# Fitting a minibinder to a PTS EIIA type-4 domain

A threonine set between two leucines, at the end of a helix, offers a hydrogen-bonding hydroxyl on an otherwise oily patch. It belongs to the target, a PTS EIIA type-4 domain-containing protein from an Acidobacteriota bacterium. The binder is a helical protein of 93 residues.

Target sequence: MAFGIIVVTHGKTGISMVEAVQNILGQNSRLAAMGLDWDIDFEDAKRELGEIVTEKNNQEGVLIFTDMFGGTPNNIALGFYKKPGVEIVSGVNLPLLIKALTLPEDTTAEEAGQLLKKEIHKTIYIAGDLLG

Starting binder: NEEREFDIRYARSILDHFLRNNPDLSEEKRRQVYEIYRAFEDYLRGDIDKEELAEALKEQAGGAFGRRFILILFIAFGMLDDDDLRLYVRANQ

Modelled complex:
């Protein structure tokens, strides 16, 4: 089974992204999302994320995407970094999630994180360069 | 080599993922998916170049369904940038 994927963001951004990816690729039980209200209780958020990490972490691990480095979602996710199999990537877009979900089943979360960082520049393009 | 073998495994993973999530495809649509996959695999093996790939995909990219699978492959392999996308866009007008 391929690594689990959790998207943790301010507000409902991650929830909407997971819905969009599933509309493109189909339903996927490996995916979960967690939205943080700006006034969230930090300990409640840690507990909720911990339950999702336990559910999604498997033999190939779990990859946690957060919307921005230094934000509350990322700080909460970092609390799980020492757990075996956990990898954290700060920054997410739809092509990045599609790449992550379609990697070969024996890819670990750690390997996926490194590959995605290497490939991130290929998820953005400028229409002027394409059409000009 | 090792990168080519990974790329072929990755393309196969994308095919398997797509078929698993679209289990009720008609025989015609399933054949279309395999034809797209085969052309892409030939490209990854070096048997055809990007222009030949674009030509092989042209008929399959005419419908929304075939276009969707092609798009997933191109996203996964980061092929939407530059010359690859321009050739593909022209083929889909």
């Amino acid at each position: 089974m391929a690594f689990g994927i959790i998207v943790v963001t301010h507000g409902k951004t991650g929830i909407s992204m997971v819905e969009a990816v599933q509309n493109i690729l189909g339903q996927n039980s490996r995916l979960a999302a967690m939205g943080l209200d700006w006034d969230i209780d930090f300990e409640d958020a840690k507990r909720e994320l911990g339950e999702i990490v336990t559910e999604k972490n498997n033999q190939e691990g779990v990859l946690i995407f957060t919307d921005m480095f230094g934000g509350t979602p990322n700080n909460i996710a970092l609390g799980f970094y020492k757990k075996p199999g956990v990898e954290i990537v700060s920054g997410v877009n739809l092509p990045l999630l599609i790449k992550a979900l379609t990697l070969p089943e024996d890819t670990t979360a750690e390997e996926a994180g490194q590959l995605l960082k290497k490939e991130i520049h290929k998820t953005i393009y400028i229409a002027g360069d394409l059409l000009g | 080599n090792e990168e080519r073998e990974f790329d072929i495994r990755y393309a196969r993973s994308i095919l398997d993922h797509f078929l698993r999530n679209n289990p009720d495809l008609s025989e015609e649509k399933r054949r279309q998916v395999y034809e797209i996959y085969r052309a892409f695999e030939d490209y990854l093996r070096g048997d055809i170049d990007k222009e030949e790939l674009a030509e092989a995909l042209k008929e399959q990219a005419g419908g929304a369904f075939g276009r969707r699978f092609i798009l997933i492959l191109f996203i996964a392999f980061g092929m939407l940038d530059d010359d690859d996308l321009r050739l593909y866009v022209r083929a889909n007008q």

Every structure and every effect on binding described here comes from computation, not experiment.

At the start, the binder's helix 1 runs past that threonine, target Thr102, and the loop after it, while helix 4 lies against target Ile24, Leu25, Pro95 and Ile98. Each variant is made from, and compared with, the best design so far, called the template. All substitutions are in the binder.

## 1. Positions 10, 34 and 72

The substitutions are tyrosine 10 to leucine, tyrosine 34 to arginine and isoleucine 72 to threonine. Tyr10 hydrogen-bonds to target Thr102 and the Lys99 backbone and lies against residues 102 to 104. Ile72 touches target Ile24 and Leu25, while Tyr34 has no steady contact.

The variant ranks lower, and the starting design remains the template. No reliable pose emerges. Leucine cannot make the tyrosine's side-chain hydrogen bonds, a plausible cause, though not an isolated one.

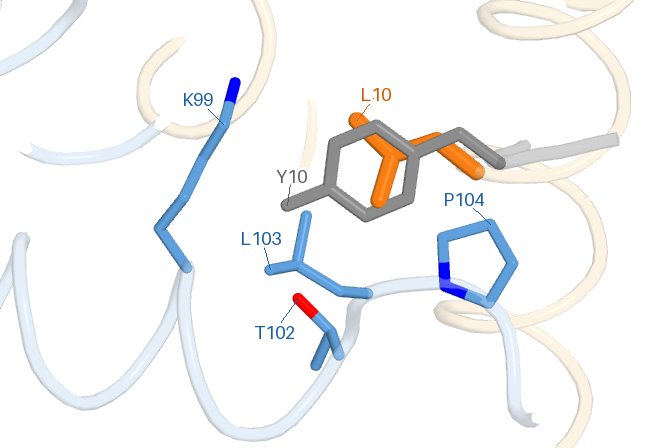
Tyrosine 10 to leucine near target Lys99, Thr102, Leu103 and Pro104, with the old side chain gray, the new one orange and the target blue. Each close-up shows one of several predicted models, with close polar atoms joined by dashes; the description keeps to bonds found in a majority of the models.

## 2. Positions 9, 75 and 85

This variant changes arginine 9 to lysine, isoleucine 75 to glutamate and leucine 85 to lysine. Arg9 rests on target Pro104 and forms a salt bridge with Asp106. Ile75 meets target Pro95 and Ile98, and Leu85 meets Leu130.

Predicted binding is weaker, so the template stays. The binder cannot be placed with confidence, perhaps because two hydrocarbon side chains become charged where they face nonpolar surface.

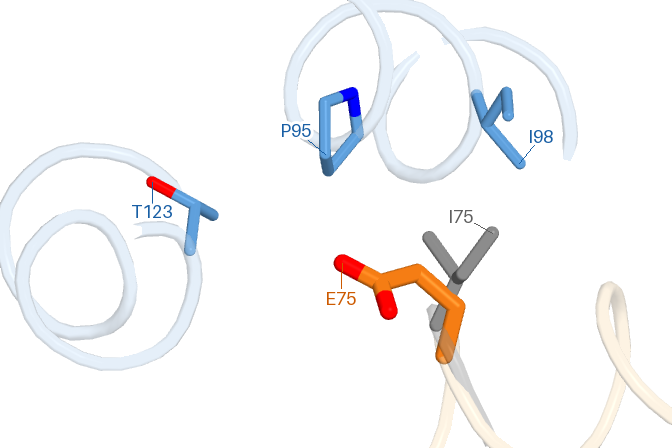
Isoleucine 75 to glutamate, with target Pro95, Ile98 and Thr123.

## 3. Positions 76 and 86

Here the changes are alanine 76 to phenylalanine and arginine 86 to tyrosine. The Ala76 backbone hydrogen-bonds to target Lys99, and Arg86 grazes Leu130.

The pair is predicted to be damaging and is dropped. The pose becomes uncertain. Where the main chain comes this close to the target, a phenyl ring may have no room.

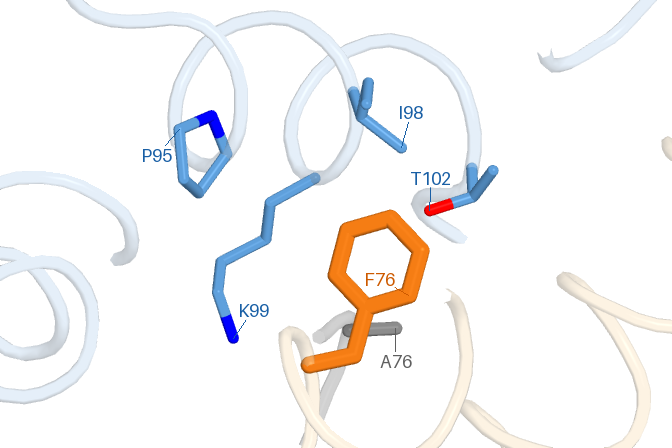
Alanine 76 to phenylalanine, with target Pro95, Ile98, Lys99 and Thr102.

## 4. Positions 38 and 74

The substitutions are arginine 38 to glutamate in helix 2 and phenylalanine 74 to isoleucine in helix 4. Neither original residue is in steady contact with the target.

The modelled interaction gets stronger, and this variant becomes the template. The new residues also stay off the interface. Binder Asp81 now reaches target Tyr125, while Tyr10 leaves Pro104 and Leu85 leaves Leu130. These shifts do not clearly explain the gain.

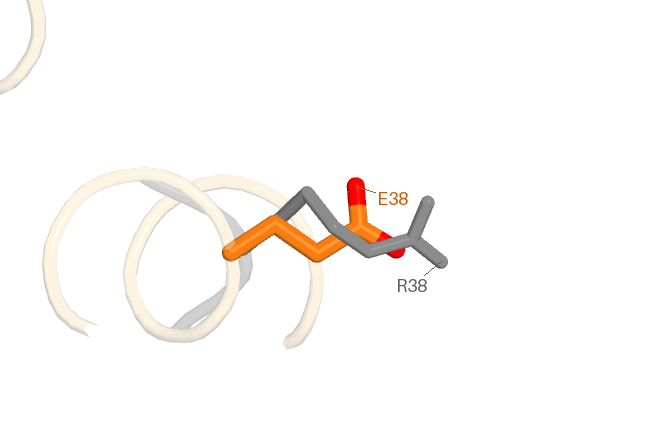
Arginine 38 to glutamate, with no target residue near enough to draw.

## 5. Positions 17, 21 and 72

This variant combines histidine 17 to valine, asparagine 21 to serine and isoleucine 72 to threonine. In the template, His17 touches target Thr102, Asn21 hydrogen-bonds to the Leu25 backbone, and Ile72 leans on Leu25.

It ranks higher, and all three substitutions are carried forward. Val17 spans target Leu25 and Thr102, Ser21 meets Gly26 and hydrogen-bonds to the Gln27 backbone, and Thr72 only brushes the surface. Binder Phe18 gains contact with Leu25, while Asn22 and Arg68 bond to the backbones of target Leu25 and Asn23, respectively.

Smaller side chains may let helix 1 settle closer, though the credit is shared. Thr72, also present in variant 1, can evidently be accommodated in this setting.

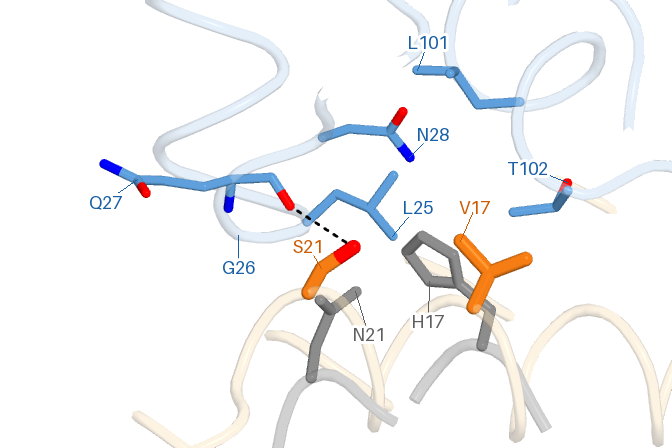
Histidine 17 to valine and asparagine 21 to serine, with target Leu25 to Asn28, Leu101 and Thr102.

## 6. Positions 17 and 75

The changes are valine 17 to alanine and isoleucine 75 to alanine. Val17 covers target Leu25 and Thr102, and Ile75 covers Pro95 and Ile98.

The modelled interaction gets weaker, and the template is retained. Ala75 keeps both partners, but Ala17 no longer reaches Leu25. Binder Phe6 and Arg9 leave target Pro104, and Tyr10 stops packing against Thr102. New contacts, including a salt bridge from binder Arg20 to target Glu105, do not compensate. Methyl groups probably fill these nonpolar spaces too poorly.

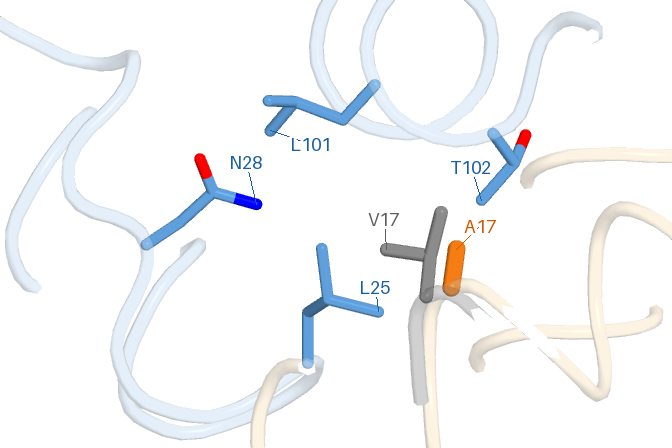
Valine 17 to alanine, with target Leu25, Asn28, Leu101 and Thr102.

## 7. Positions 6 and 83

This variant carries phenylalanine 6 to tryptophan and aspartate 83 to lysine. Phe6 lies on target Pro104, and Asp83 has no regular partner on the target.

The combination is predicted to be advantageous and supplies the new template. Trp6 lies against target Leu103 and Leu115, while Lys83 stays clear. The broader ring probably covers more hydrophobic surface, although the charge reversal may contribute.

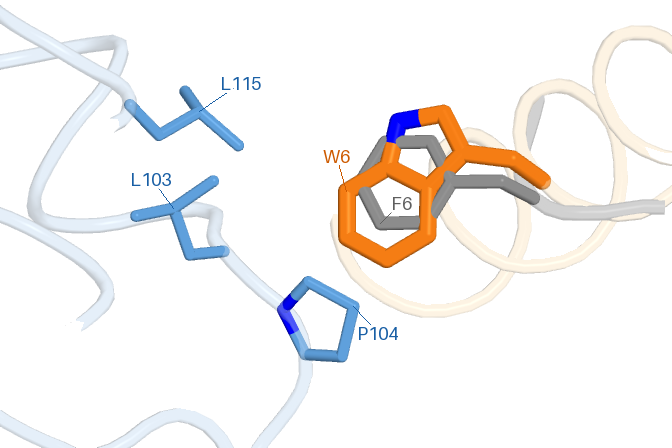
Phenylalanine 6 to tryptophan, with target Leu103, Pro104 and Leu115.

## 8. Positions 68 and 75

The substitutions are arginine 68 to tryptophan and isoleucine 75 to methionine. Arg68 hydrogen-bonds to the backbones of target Asn23 and Ile24 and packs against the latter. Ile75 sits on target Pro95 and Ile98.

Predicted binding is much weaker, and neither change is kept. No dependable pose remains. Arginine can donate hydrogen bonds to several backbone carbonyls at once, which a rigid indole is unlikely to reproduce. Flexible methionine may also fit less snugly.

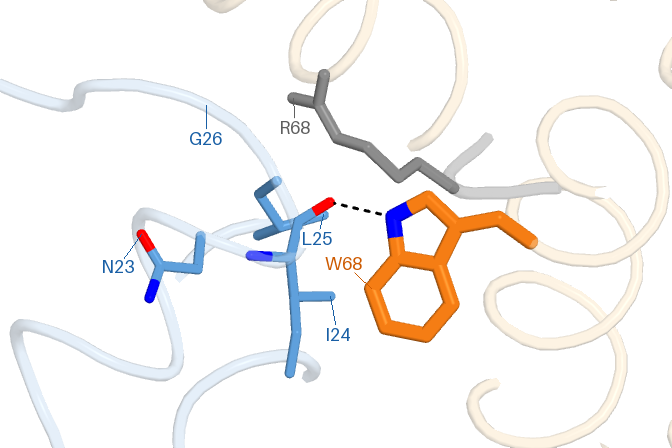
Arginine 68 to tryptophan, with target Asn23, Ile24, Leu25 and Gly26.

## 9. Positions 10, 18 and 81

Here the changes are tyrosine 10 to phenylalanine, phenylalanine 18 to leucine and aspartate 81 to methionine. Tyr10 hydrogen-bonds to target Thr102 and packs against it and Leu103. Phe18 touches target Leu25, and Asp81 touches Tyr125.

The variant ranks far lower, leaving the template in place. Its position on the target is unresolved. Phenylalanine keeps the ring but lacks the hydroxyl, which suggests that this group matters, though two other contacts change with it.

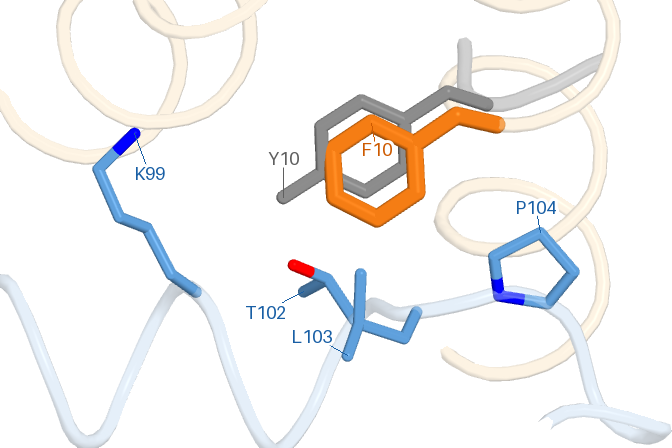
Tyrosine 10 to phenylalanine, laid onto the earlier design's pose, with target Lys99, Thr102, Leu103 and Pro104.

## 10. Positions 9 and 22

This variant pairs arginine 9 to glutamine with asparagine 22 to aspartate. Arg9 lies over target Pro104 and pairs with Asp106, while Asn22 hydrogen-bonds to the Leu25 backbone.

The pair is predicted to be severely damaging and is discarded. Gln9 retains Pro104 but loses the salt bridge, and Asp22 disengages. Binder Val17 and Ser21 lose their packing around target Leu25, although Thr72 gains some. Glutamine has no charge to offer Asp106, and aspartate cannot donate a side-chain hydrogen bond to a carbonyl, so helix 1 probably loosens at both ends.

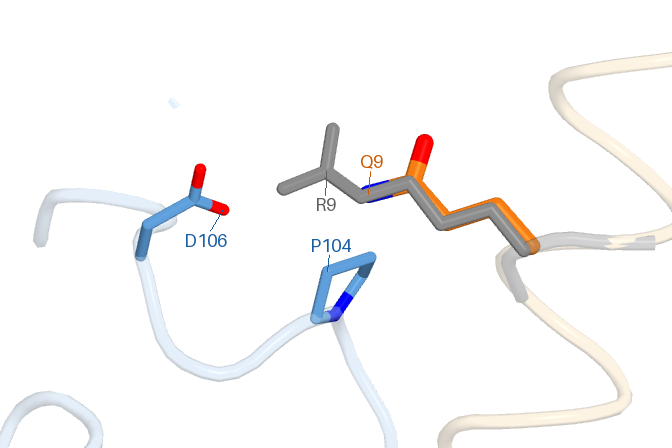
Arginine 9 to glutamine, with target Pro104 and Asp106.

## 11. Positions 68 and 80

The changes are arginine 68 to asparagine and leucine 80 to glutamate. Arg68 bonds to the main chain of target Asn23 and Ile24. Leu80 rests against target Tyr125 and hydrogen-bonds to it through its own backbone.

The modelled interaction gets much weaker, so the template stands. No pose is trustworthy. Asparagine is probably too short to replace arginine, and glutamate puts a charge where leucine met an aromatic ring.

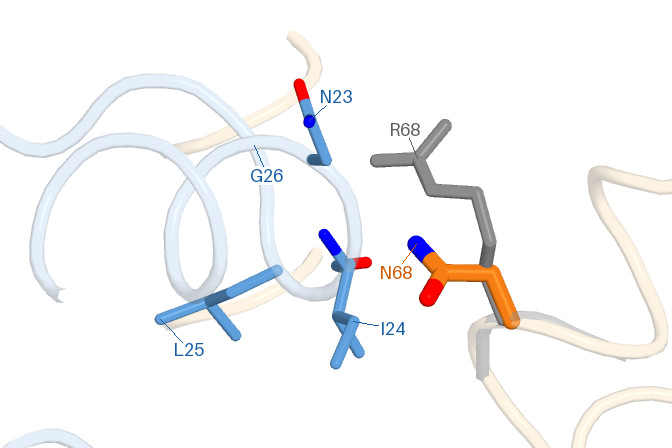
Arginine 68 to asparagine, laid onto the earlier design's pose, with target Asn23 to Gly26.

## 12. Positions 10 and 80

The substitutions are tyrosine 10 to isoleucine and leucine 80 to tryptophan. Tyr10 engages target Thr102 and Leu103, and Leu80 engages Tyr125.

This variant ranks far below the template and is set aside. Ile10 touches only target Pro104, which binder Ser13 now leaves. Trp80 loses Tyr125 and merely skims Lys122. Both positions lose a hydrogen bond, suggesting that hydrophobicity alone is insufficient at these sites.

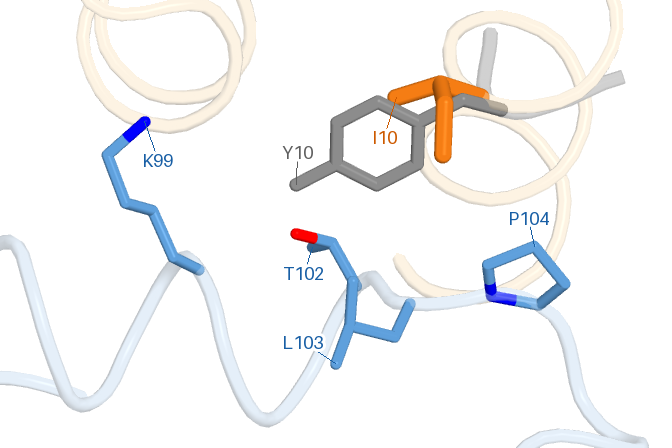
Tyrosine 10 to isoleucine, with target Lys99, Thr102, Leu103 and Pro104.

## 13. Positions 63, 66 and 88

This variant combines glycine 63 to serine, glycine 66 to alanine and tyrosine 88 to leucine. The positions lie in a loop, helix 4 and helix 5, respectively, and none makes steady contact with the target.

Predicted binding is stronger, and the variant takes over as template. The new residues make no steady contacts either, so the interface offers no explanation. Replacing flexible glycines may steady the start of helix 4, which carries Arg68.

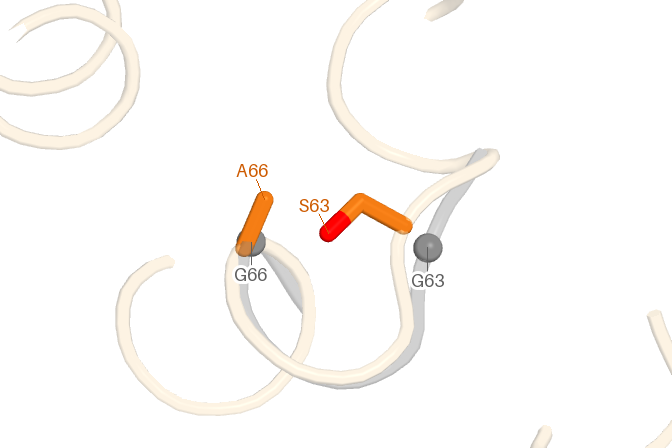
Glycine 63 to serine and glycine 66 to alanine, with no target residue near enough to draw.

## 14. Positions 44 and 82

The changes are leucine 44 to isoleucine and aspartate 82 to lysine. Both original residues lack a steady partner on the target.

The variant ranks lower and is not adopted. Neither replacement engages the target, yet binder Tyr10 loses its hydrogen bond to the target's Lys99 backbone. The effect appears indirect, and its route is unclear.

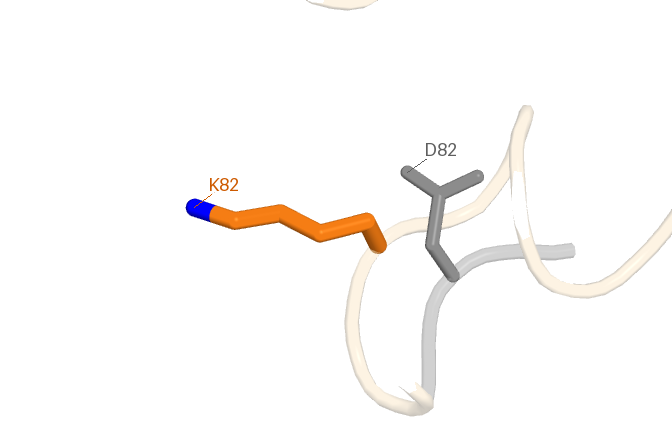
Aspartate 82 to lysine, with no target residue near enough to draw.

## 15. Positions 10, 41 and 80

Here the substitutions are tyrosine 10 to leucine, glutamate 41 to arginine and leucine 80 to valine. Tyr10 hydrogen-bonds to target Lys99 and Thr102, Leu80 holds Tyr125, and Glu41 has no steady contact.

Predicted binding is weaker, and the template is unchanged. Leu10 only grazes target residues 102 to 104, and Arg41 stays away. Val80 still touches Tyr125, but the backbone hydrogen bonds to it from binder positions 78 and 80 disappear. The likely cost is the loss of polar anchors in two regions.

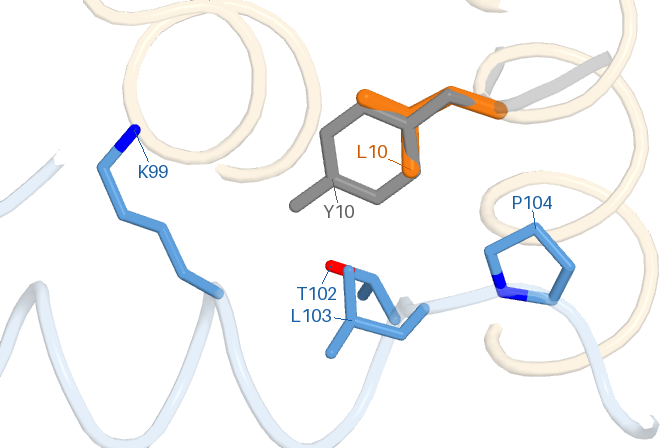
Tyrosine 10 to leucine, with target Lys99, Thr102, Leu103 and Pro104.

## 16. Positions 14 and 82

This variant pairs isoleucine 14 to threonine with aspartate 82 to lysine. Ile14 packs against target Thr102, while Asp82 has no lasting contact.

The modelled interaction gets much weaker, and the template is kept. Thr14 still touches Thr102, Lys82 reaches target Asp129 and Leu130, and the backbone of binder Ile75 bonds to Lys99. However, binder Leu80 loses its hydrogen bond to target Tyr125, and Asp81 loses its contact there. Lys82 appears in variant 14 too and may disturb this loop, while the larger drop here could reflect the more polar residue at 14.

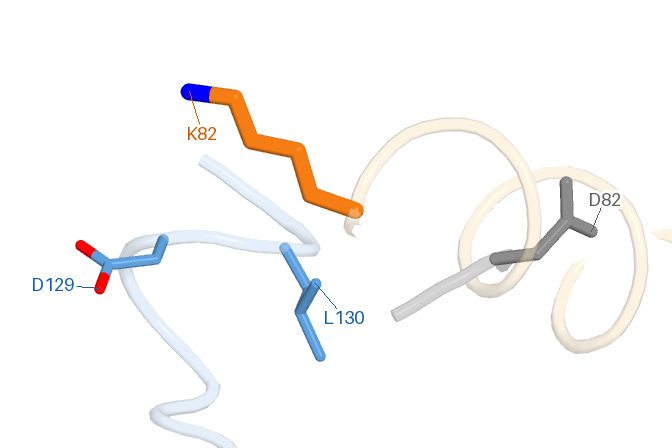
Aspartate 82 to lysine, with the old binder laid onto the new pose, beside target Asp129 and Leu130.

## The resulting design

The best design overall is variant 13, which accumulates the substitutions of variants 4, 5, 7 and 13. It ranks far higher than the start, and its interface is predicted with confidence.

Final binder: NEEREWDIRYARSILDVFLRSNPDLSEEKRRQVYEIYEAFEDYLRGDIDKEELAEALKEQAGSAFARRFILTLIIAFGMLDDKDLRLLVRANQ

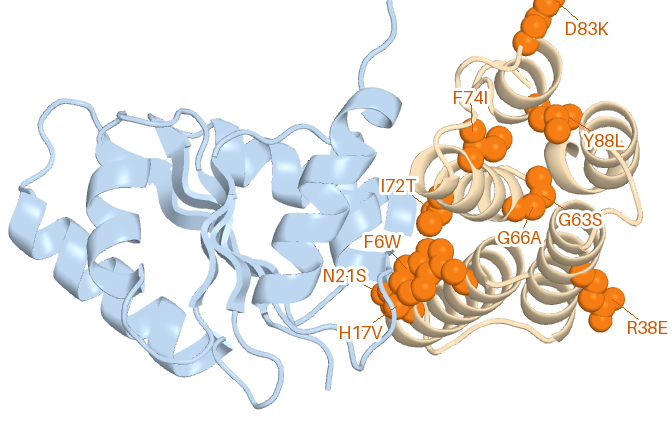
The final complex, with the target pale blue, the binder pale orange and side chains that differ from the start as orange spheres.

## What the target wants

Because substitutions came in groups, the preferences at single positions are inferences. Along helix 1, the predictions favor a large aromatic at 6 for target Pro104 and Leu115, arginine at 9 for Asp106, and tyrosine at 10 for Lys99 and Thr102. Every variant lacking that tyrosine ranks lower. Ser13 bonds to the neighboring target backbone, while branched nonpolar residues at 14 and 17, with Phe18, cover target Thr102 and Leu25. A small serine at 21 and a hydrogen-bond donor at 22 suit the exposed main chain from target Leu25 to Gln27.

On helix 4, they favor arginine at 68 for the backbone of target Asn23 and Ile24, isoleucine at 75 for Pro95 and Ile98, and a small residue at 76 beside Lys99. In the following loop, Gly78, Leu80 and Asp81 gather around target Tyr125.

The changes to avoid, on these predictions, are charges on the nonpolar contacts, bulky rings at 68, 76 or 80, alanines in place of the branched residues at 17 and 75, lysine at 82, and the removal of hydrogen-bond donors that face the target's backbone.